# Nanobody mutations against a riboflavin kinase

Target, riboflavin kinase from Candidatus Magasanikbacteria (possibly a single domain): MLGGKIIRGDGIGRTLGFPTANIDISPDKVHFDAGVYAARATLFGNVYKAALVIMKQPLKVEAHLLDYSGDDIYGQEIHFEPVQRVSTLERYDTMEELKRKIEKDILLVRVVFKDHIENADRDDHPM

Starting nanobody: QVQLQESGGGLVQAGGSLRLSCAAAGRLDDIDAIGWFRQAPGKEREFVGTMSLKGGSTYYADSVKGRFIISRDNAKNTVYLQMNSLKPEDTAVYYCAALRLRGWSPGAFQYWGQGTQVTVSS

In silico complex, binder last:
């Protein structure tokens, strides 16, 4: 589990259609490899599905909350439980390539949550 | 390292045009794109558009698409932002930035200019 205060980022994600929360967190509290993760986010006592992005050197942690439509959340504490790493971080020649990668990553995250919900329901309700 | 210098800002009436310049110097071999950003007083910095250094492809935010055009000098050391059909809501400090298009957030690795003010009067 990792988390911290939500801080402002560069706004590129919002312009591409994928707003992100940038997380103020110390490197010694990040025990996950770089990558894109399906994660559960806890914010205001509610749980959201999230795409959690961990980049190293320099450290950057940001997340896109799936299906979140609430107000500004700057300064709020948010915590994540990573479920599964779904992809790697890559370098792109164009913004269009970057946008397509983000779209793909979000779809992979949605698949993980569909599979984990269905598997957990089967495991919790054996026939 | 990379140094960026914006120029060409000023006061213009609504419906008018301005052309901003971004002169880039230094080592650009780690840089994938030159981008334009803007920040109005009391607002978050907003992405405007980019031009890829390989191939010159462009990408624009929806709010400026069709009105703003990014181009590059033949010498490839200067990137321009042609702003047409300007509106009062385009009033902002405009920044150019050298971007590495890596991960989800290219801004974390970029170099920024000092900014140039654009004011659009109604």
């Amino acid at each position: 589990m990792l988390g911290g205060k939500i801080i402002r980022g560069d706004g590129i994600g919002r312009t591409l259609g994928f707003p992100t929360a940038n997380i103020d967190i110390s490197p010694d509290k990040v025990h996950f490899d770089a990558g894109v993760y399906a994660a559960r986010a806890t914010l205001f006592g509610n749980v959201y599905k999230a795409a959690l992005v961990i980049m190293k050197q320099p450290l950057k942690v940001e997340a896109h909350l799936l299906d979140y439509s609430g107000d500004d959340i700057y300064g709020q504490e948010i915590h994540f439980e990573p479920v599964q790493r779904v992809s790697t971080l890559e370098r792109y020649d164009t913004m269009e390539e970057l946008k397509r990668k983000i779209e793909k990553d979000i779809l992979l995250v949605r698949v993980v949550f569909k599979d984990h919900i269905e598997n957990a329901d089967r495991d919790d309700h054996p026939m | 390292q990379v140094q960026l210098q914006e120029s060409g800002g000023g006061l213009v009436q609504a419906g008018g045009s301005l052309r901003l310049s971004c002169a880039a110097a230094g080592r650009l071999d780690d840089i994938d794109a030159i981008g334009w950003f803007r920040q109005a007083p009391g607002k978050e910095r907003e992405f405007v558009g980019t031009m890829s250094l390989k191939g010159g492809s462009t990408y624009y935010a929806d709010s400026v698409k069709g009105r703003f055009i990014i181009s590059r000098d033949n010498a490839k050391n200067t990137v321009y932002l042609q702003m047409n059909s300007l509106k009062p809501e385009d009033t902002a400090v405009y920044y150019c930035a050298a971007l590495r298009l890596r991960g989800w957030s290219p801004g974390a690795f970029q170099y920024w200019g000092q900014g140039t003010q654009v004011t659009v009067s109604s």

The target site includes a largely hydrophobic pocket (Ala51, Val53, His64, Ile102, Ile106), a loop running from Leu89 to Thr94, and helical surfaces around Ile12 and Met95. The nanobody reaches it with all three CDRs and some framework residues. Numbering is sequential along each chain rather than by an antibody scheme.

All structures and binding effects here are computed, not measured. Each mutant is made from and compared with the template, the best design up to that point.

Mutant 1. D32W replaces a CDR1 aspartate that packs against target Arg91 and forms a salt bridge with it. The predicted call: much worse. The model cannot place this mutant reliably, so its contacts are unknown. Trading a charge pair for a bulky ring is a plausible cause.

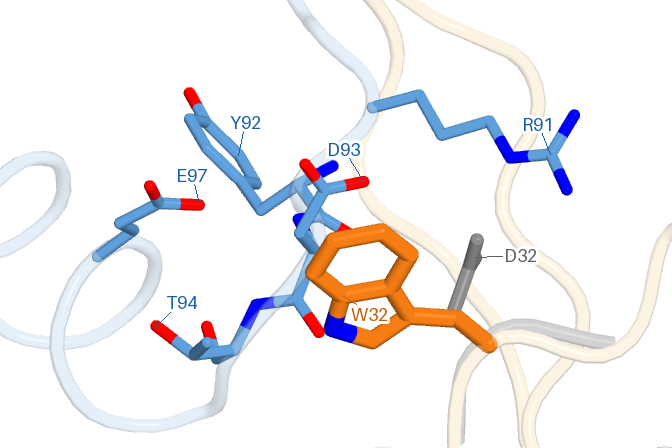
D32W (old side chain gray, new orange), overlaid on the template's pose beside target Arg91, Tyr92 and Asp93 (blue). These views use one predicted model apiece and draw its polar contacts as dashes; the description keeps to bonds found in a majority of the models.

Mutant 2. D30G removes a CDR1 side chain at a position whose backbone hydrogen-bonds to target Arg91. Introduced into this binder, it is predicted to be roughly neutral. Gly30 only grazes Arg91, while binder Arg102 gains contact with target Glu90. The aspartate appears dispensable.

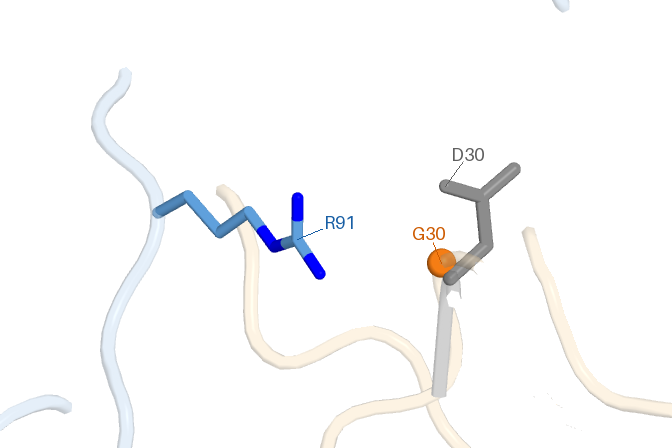
D30G beside target Arg91.

Mutant 3. S52N enlarges a CDR2 serine that hydrogen-bonds to the backbone of target Asp93. Set against the template, this mutant is a much weaker binder in the model. Asn52 keeps the bond and touches target Thr94, but binder Lys54 loses its salt bridge to Asp93. The larger residue may disturb how CDR2 sits.

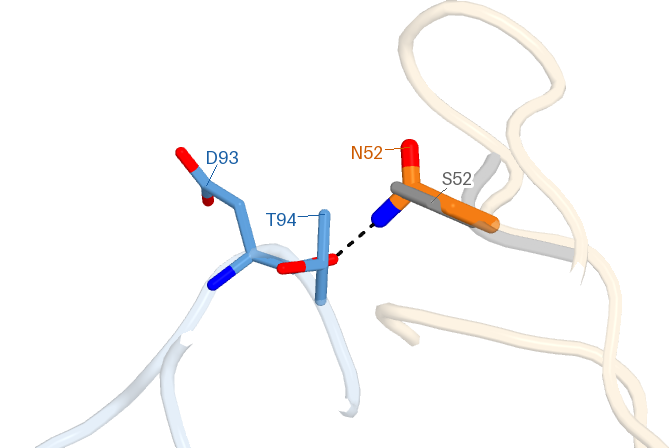
S52N with target Asp93 and Thr94.

Mutant 4. F109V shrinks a CDR3 residue resting on target Met55, Gln57 and Pro58. Once it is in the sequence, affinity is expected to be about unchanged. Val109 gives up those contacts and just brushes target Asp10, suggesting that the ring contributes little. The template stays.

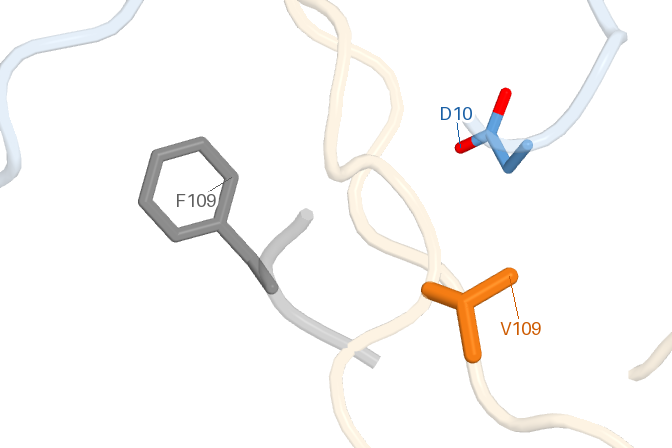
F109V near target Asp10, with the template overlaid on the mutant's pose.

Mutant 5. S52K puts a long, positive side chain in place of the serine bonded to the backbone of target Asp93. With it, predicted binding comes out weaker than for the template. Lys52 forms a salt bridge with Asp93, but the backbone bond goes and framework contacts shift. As with asparagine, the position seems to prefer something small.

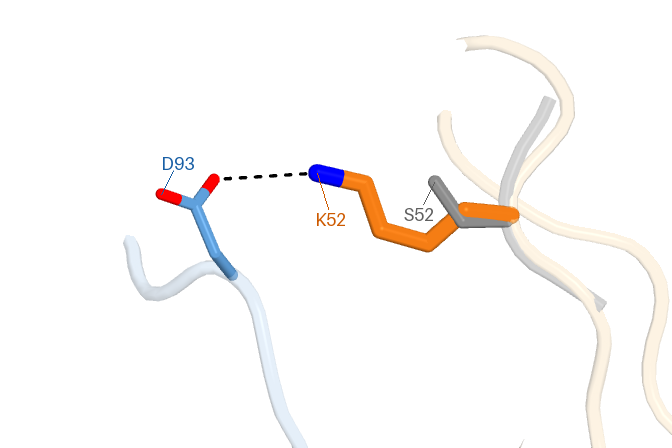
S52K near target Asp93, with the template overlaid on the mutant's pose.

Mutant 6. G103L adds a side chain to a CDR3 glycine that pairs, backbone to backbone, with target Glu90. It leaves the binder's modelled hold looser. Leu103 packs against target Met55 and Leu89, but the backbone bond is lost. Glycine may allow a loop shape that leucine cannot easily adopt.

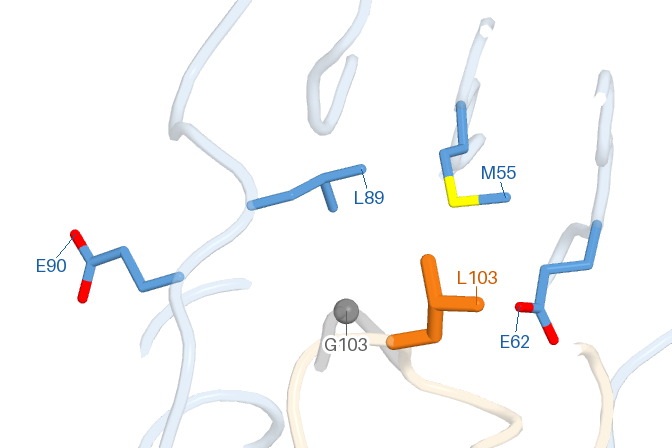
G103L among target Met55, Glu62, Leu89 and Glu90.

Mutant 7. Y59D replaces a CDR2 tyrosine that lies on target Leu16, Met95 and Glu96 and hydrogen-bonds to Lys99. The predicted call: worse. Asp59 keeps none of this and puts a negative charge near Glu96. Lost packing and repulsion probably both count.

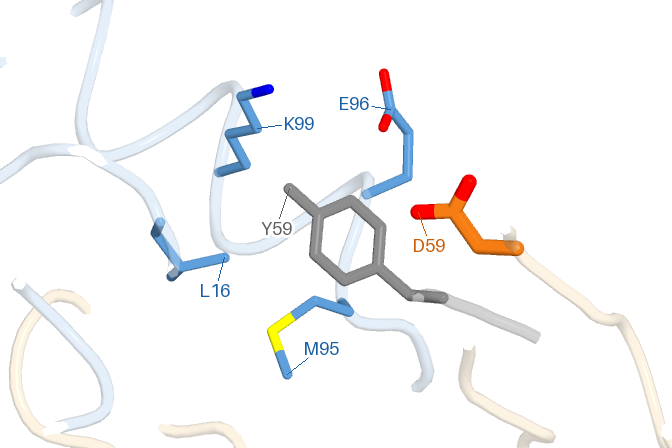
Y59D with target Leu16, Met95, Glu96 and Lys99.

Mutant 8. I31A/W104V shrinks two residues. Ile31 in CDR1 grazes target Arg91, while Trp104 in CDR3 fills the target pocket and hydrogen-bonds to its Asp105. Together they are a large predicted setback for binding. Ala31 still grazes Arg91, but Val104 reaches only target Thr20 and Val53. The emptied pocket is the likelier cause, though this pair cannot separate the two.

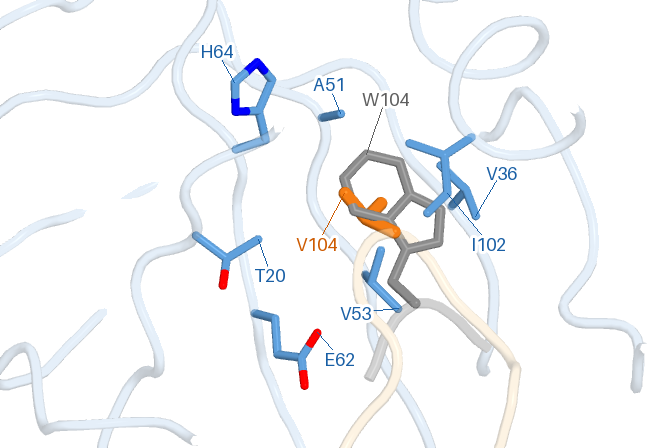
W104V among target Thr20, Ala51, Val53, His64 and Ile102.

Mutant 9. L99Y enlarges a CDR3 leucine that lightly touches target Met95. Against the template, this mutant is predicted to be a weaker binder. Tyr99 finds no lasting target contact, and binder Gly107 loses its backbone bond to target Asp10. The effect may be indirect, through the shape of CDR3.

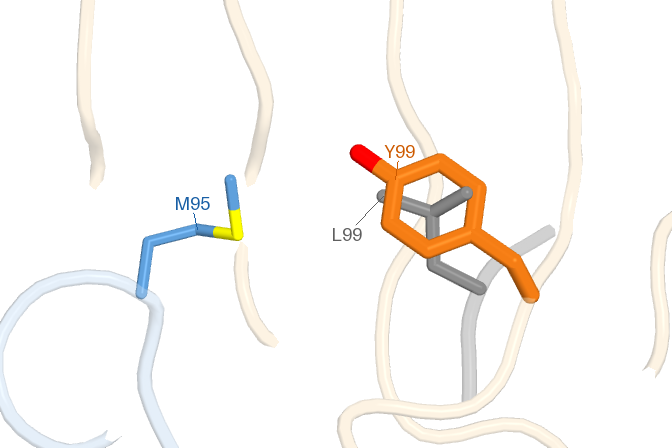
L99Y near target Met95.

Mutant 10. D30G/Y59R changes the aspartate whose backbone bonds to target Arg91 and the tyrosine covering target Leu16, Met95 and Glu96. With both in the sequence, affinity is expected to be lower. Arg59 forms a salt bridge with Glu96, but loses the packing and sits near the positive target Lys99. D30G alone is about neutral, which points to Y59R. Neither charge seems to replace the ring.

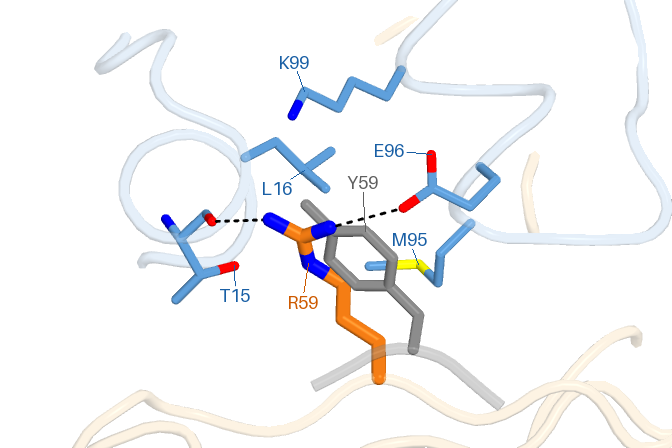
Y59R with target Leu16, Met95, Glu96 and Lys99.

Mutant 11. I31E/G55R adds two charges, at an isoleucine that grazes target Arg91 and a CDR2 glycine with no consistent target contact. Predicted binding comes out stronger, and this mutant becomes the template. Glu31 remains peripheral, while Arg55 packs on target Asp93 and Thr94 and forms a salt bridge with Asp93. Binder Ser52, Lys54 and Arg100 also gain packing. Fuller coverage of this loop may explain the gain, but neither mutation is tested alone.

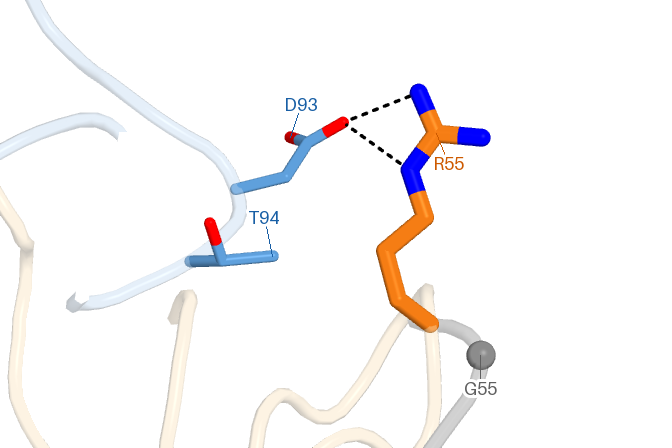
G55R with target Asp93 and Thr94.

Mutant 12. D32M/S57Q replaces the aspartate paired with target Arg91 and a CDR2 serine that skims target Thr94. The pair leaves the modelled hold far looser. Gln57 packs on Thr94, but Met32 makes no stable contact, and binder Asp30 loses its bond to Arg91. Losing the salt bridge would fit D32W too, although S57Q may contribute.

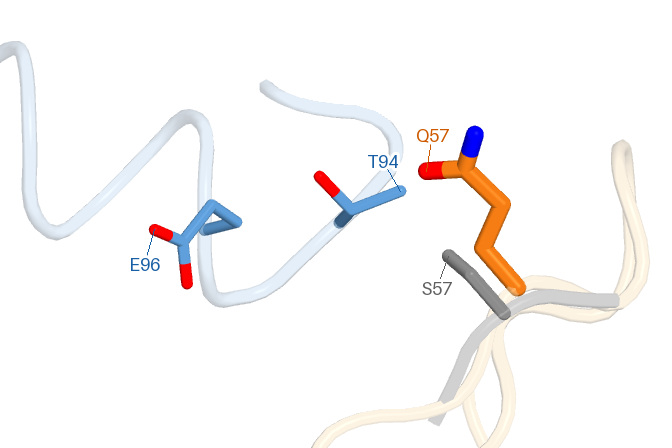
S57Q with target Thr94 and Glu96.

Mutant 13. Q110A trims a CDR3 glutamine in marginal contact with target Asp10. The predicted call: better, and the mutation is carried forward. Ala110 has no regular target contact, and binder Lys54 loses its packing on target Asp93. The contacts do not explain the gain.

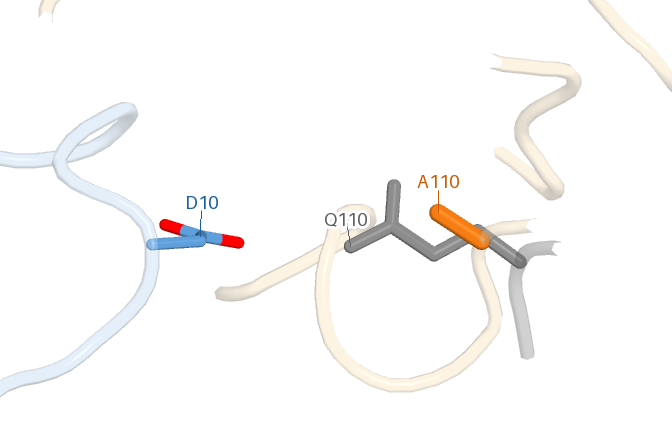
Q110A near target Asp10.

Mutant 14. R55H/L101I changes the arginine paired with target Asp93 and a CDR3 leucine that packs on target Thr94 and Met95 and shares a backbone bond with Tyr92. In this binder, the pair is predicted to be about neutral and is not kept. His55 preserves the packing, with a hydrogen bond in place of the salt bridge. Ile101 keeps the backbone bond and also packs on target Tyr92 and Leu98. Both may be adequate substitutes, or their effects may cancel.

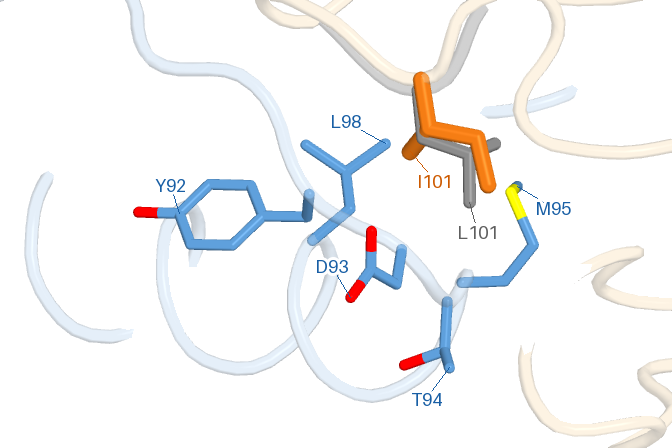
L101I with target Tyr92, Thr94, Met95 and Leu98.

Mutant 15. W104F puts a smaller ring in place of the tryptophan that fills the target pocket and bonds to its Asp105. This mutant is a stronger binder in the model and becomes the template. Phe104 gives up that bond and target Thr20, but still packs on Ala51, Val53, His64, Ile102 and Ile106. The backbones of binder Phe104 and Ser105 now hydrogen-bond to target Glu62. The smaller ring may let the loop settle better while keeping the pocket occupied.

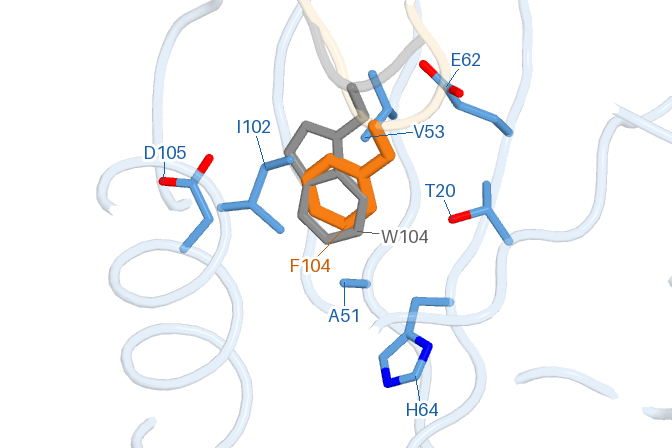
W104F among target Ala51, Val53, Glu62, His64, Ile102 and Asp105.

Mutant 16. F104N/F109Q makes two CDR3 residues polar, one in the pocket and one resting on target Pro58 and Lys60. Once both are in, affinity is expected to be far lower. No reliable pose emerges. Since position 109 tolerates valine, a small polar residue in the hydrophobic pocket is the main suspect, though the two are not separated.

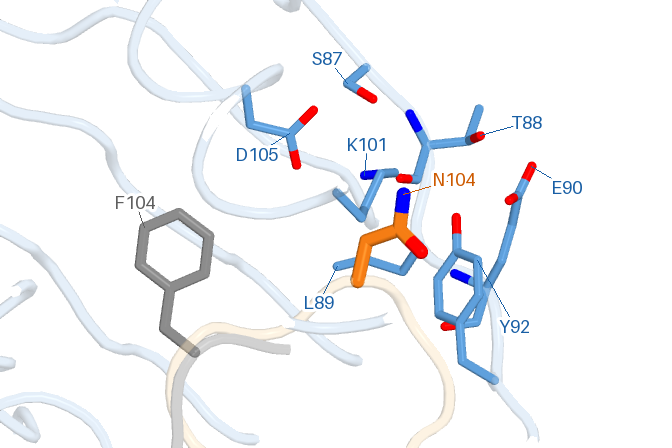
F104N overlaid on the template's pose, with target Leu89, Tyr92, Lys101 and Asp105.

Mutant 17. F104V replaces the ring in the pocket and changes nothing else. Predicted binding comes out much weaker than for the template. Val104 keeps the backbone bond to target Glu62 and adds one to Gly13, but packs only on Thr20 and Ile102. Hydrophobicity alone is apparently not enough without the size to fill the pocket.

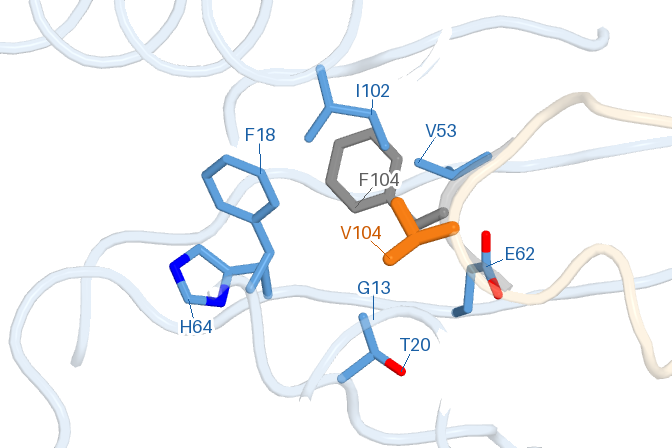
F104V among target Gly13, Thr20, Val53, Glu62 and Ile102.

Mutant 18. L101P replaces the leucine that bonds to the backbone of target Tyr92 and packs on Tyr92, Thr94, Met95 and Leu98. It leaves the predicted hold far looser. Pro101 retains the bond but loses Thr94 and Leu98. In the binder's CDR2, Ser52 and Arg55 also lose target Thr94, and Lys54 loses its salt bridge. Proline's short, rigid ring probably unseats this patch, where isoleucine appears to fit.

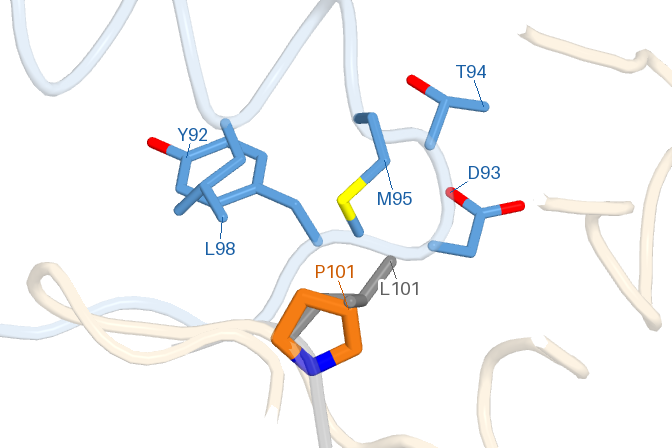
L101P with target Tyr92, Asp93, Thr94, Met95 and Leu98.

The best design is mutant 15, carrying I31E/G55R/W104F/Q110A. It has a confidently modelled interface and is predicted to bind far better than the starting nanobody.

Final sequence: QVQLQESGGGLVQAGGSLRLSCAAAGRLDDEDAIGWFRQAPGKEREFVGTMSLKRGSTYYADSVKGRFIISRDNAKNTVYLQMNSLKPEDTAVYYCAALRLRGFSPGAFAYWGQGTQVTVSS

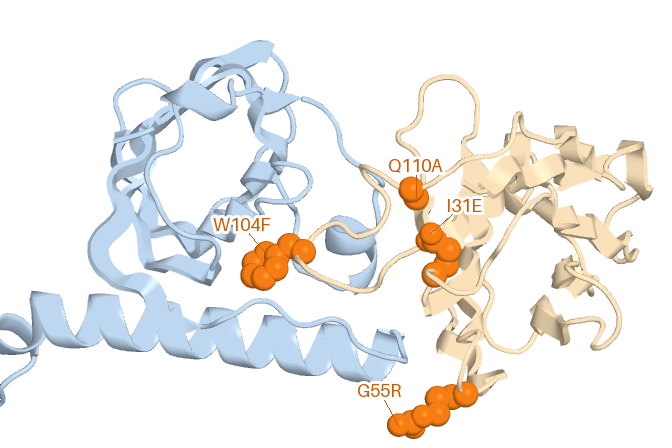
The final complex, with the target pale blue, the binder pale orange and the mutated side chains as orange spheres.

For this target, the predictions favor an aromatic residue at binder position 104 to fill the pocket, with phenylalanine ahead of tryptophan. Along the target's loop, they favor backbone pairing, with glycine at binder position 103 and leucine, or perhaps isoleucine, at 101. The loop's charges are best met by binder Asp32 opposite Arg91 and by binder Lys54 and Arg55 opposite Asp93, although histidine may serve at 55. Binder position 52 does best as a small serine, and Tyr59 suits the target's surface around Leu16 and Met95.

At the binder's edges, positions 30 and 109 tolerate smaller residues, and alanine is preferred to glutamine at 110. The predictions argue against small residues at 104, proline at 101, added bulk at 52, 99 or 103, a charge at 59, and hydrophobic replacements for Asp32. A new salt bridge is not enough when it costs good packing or a backbone bond.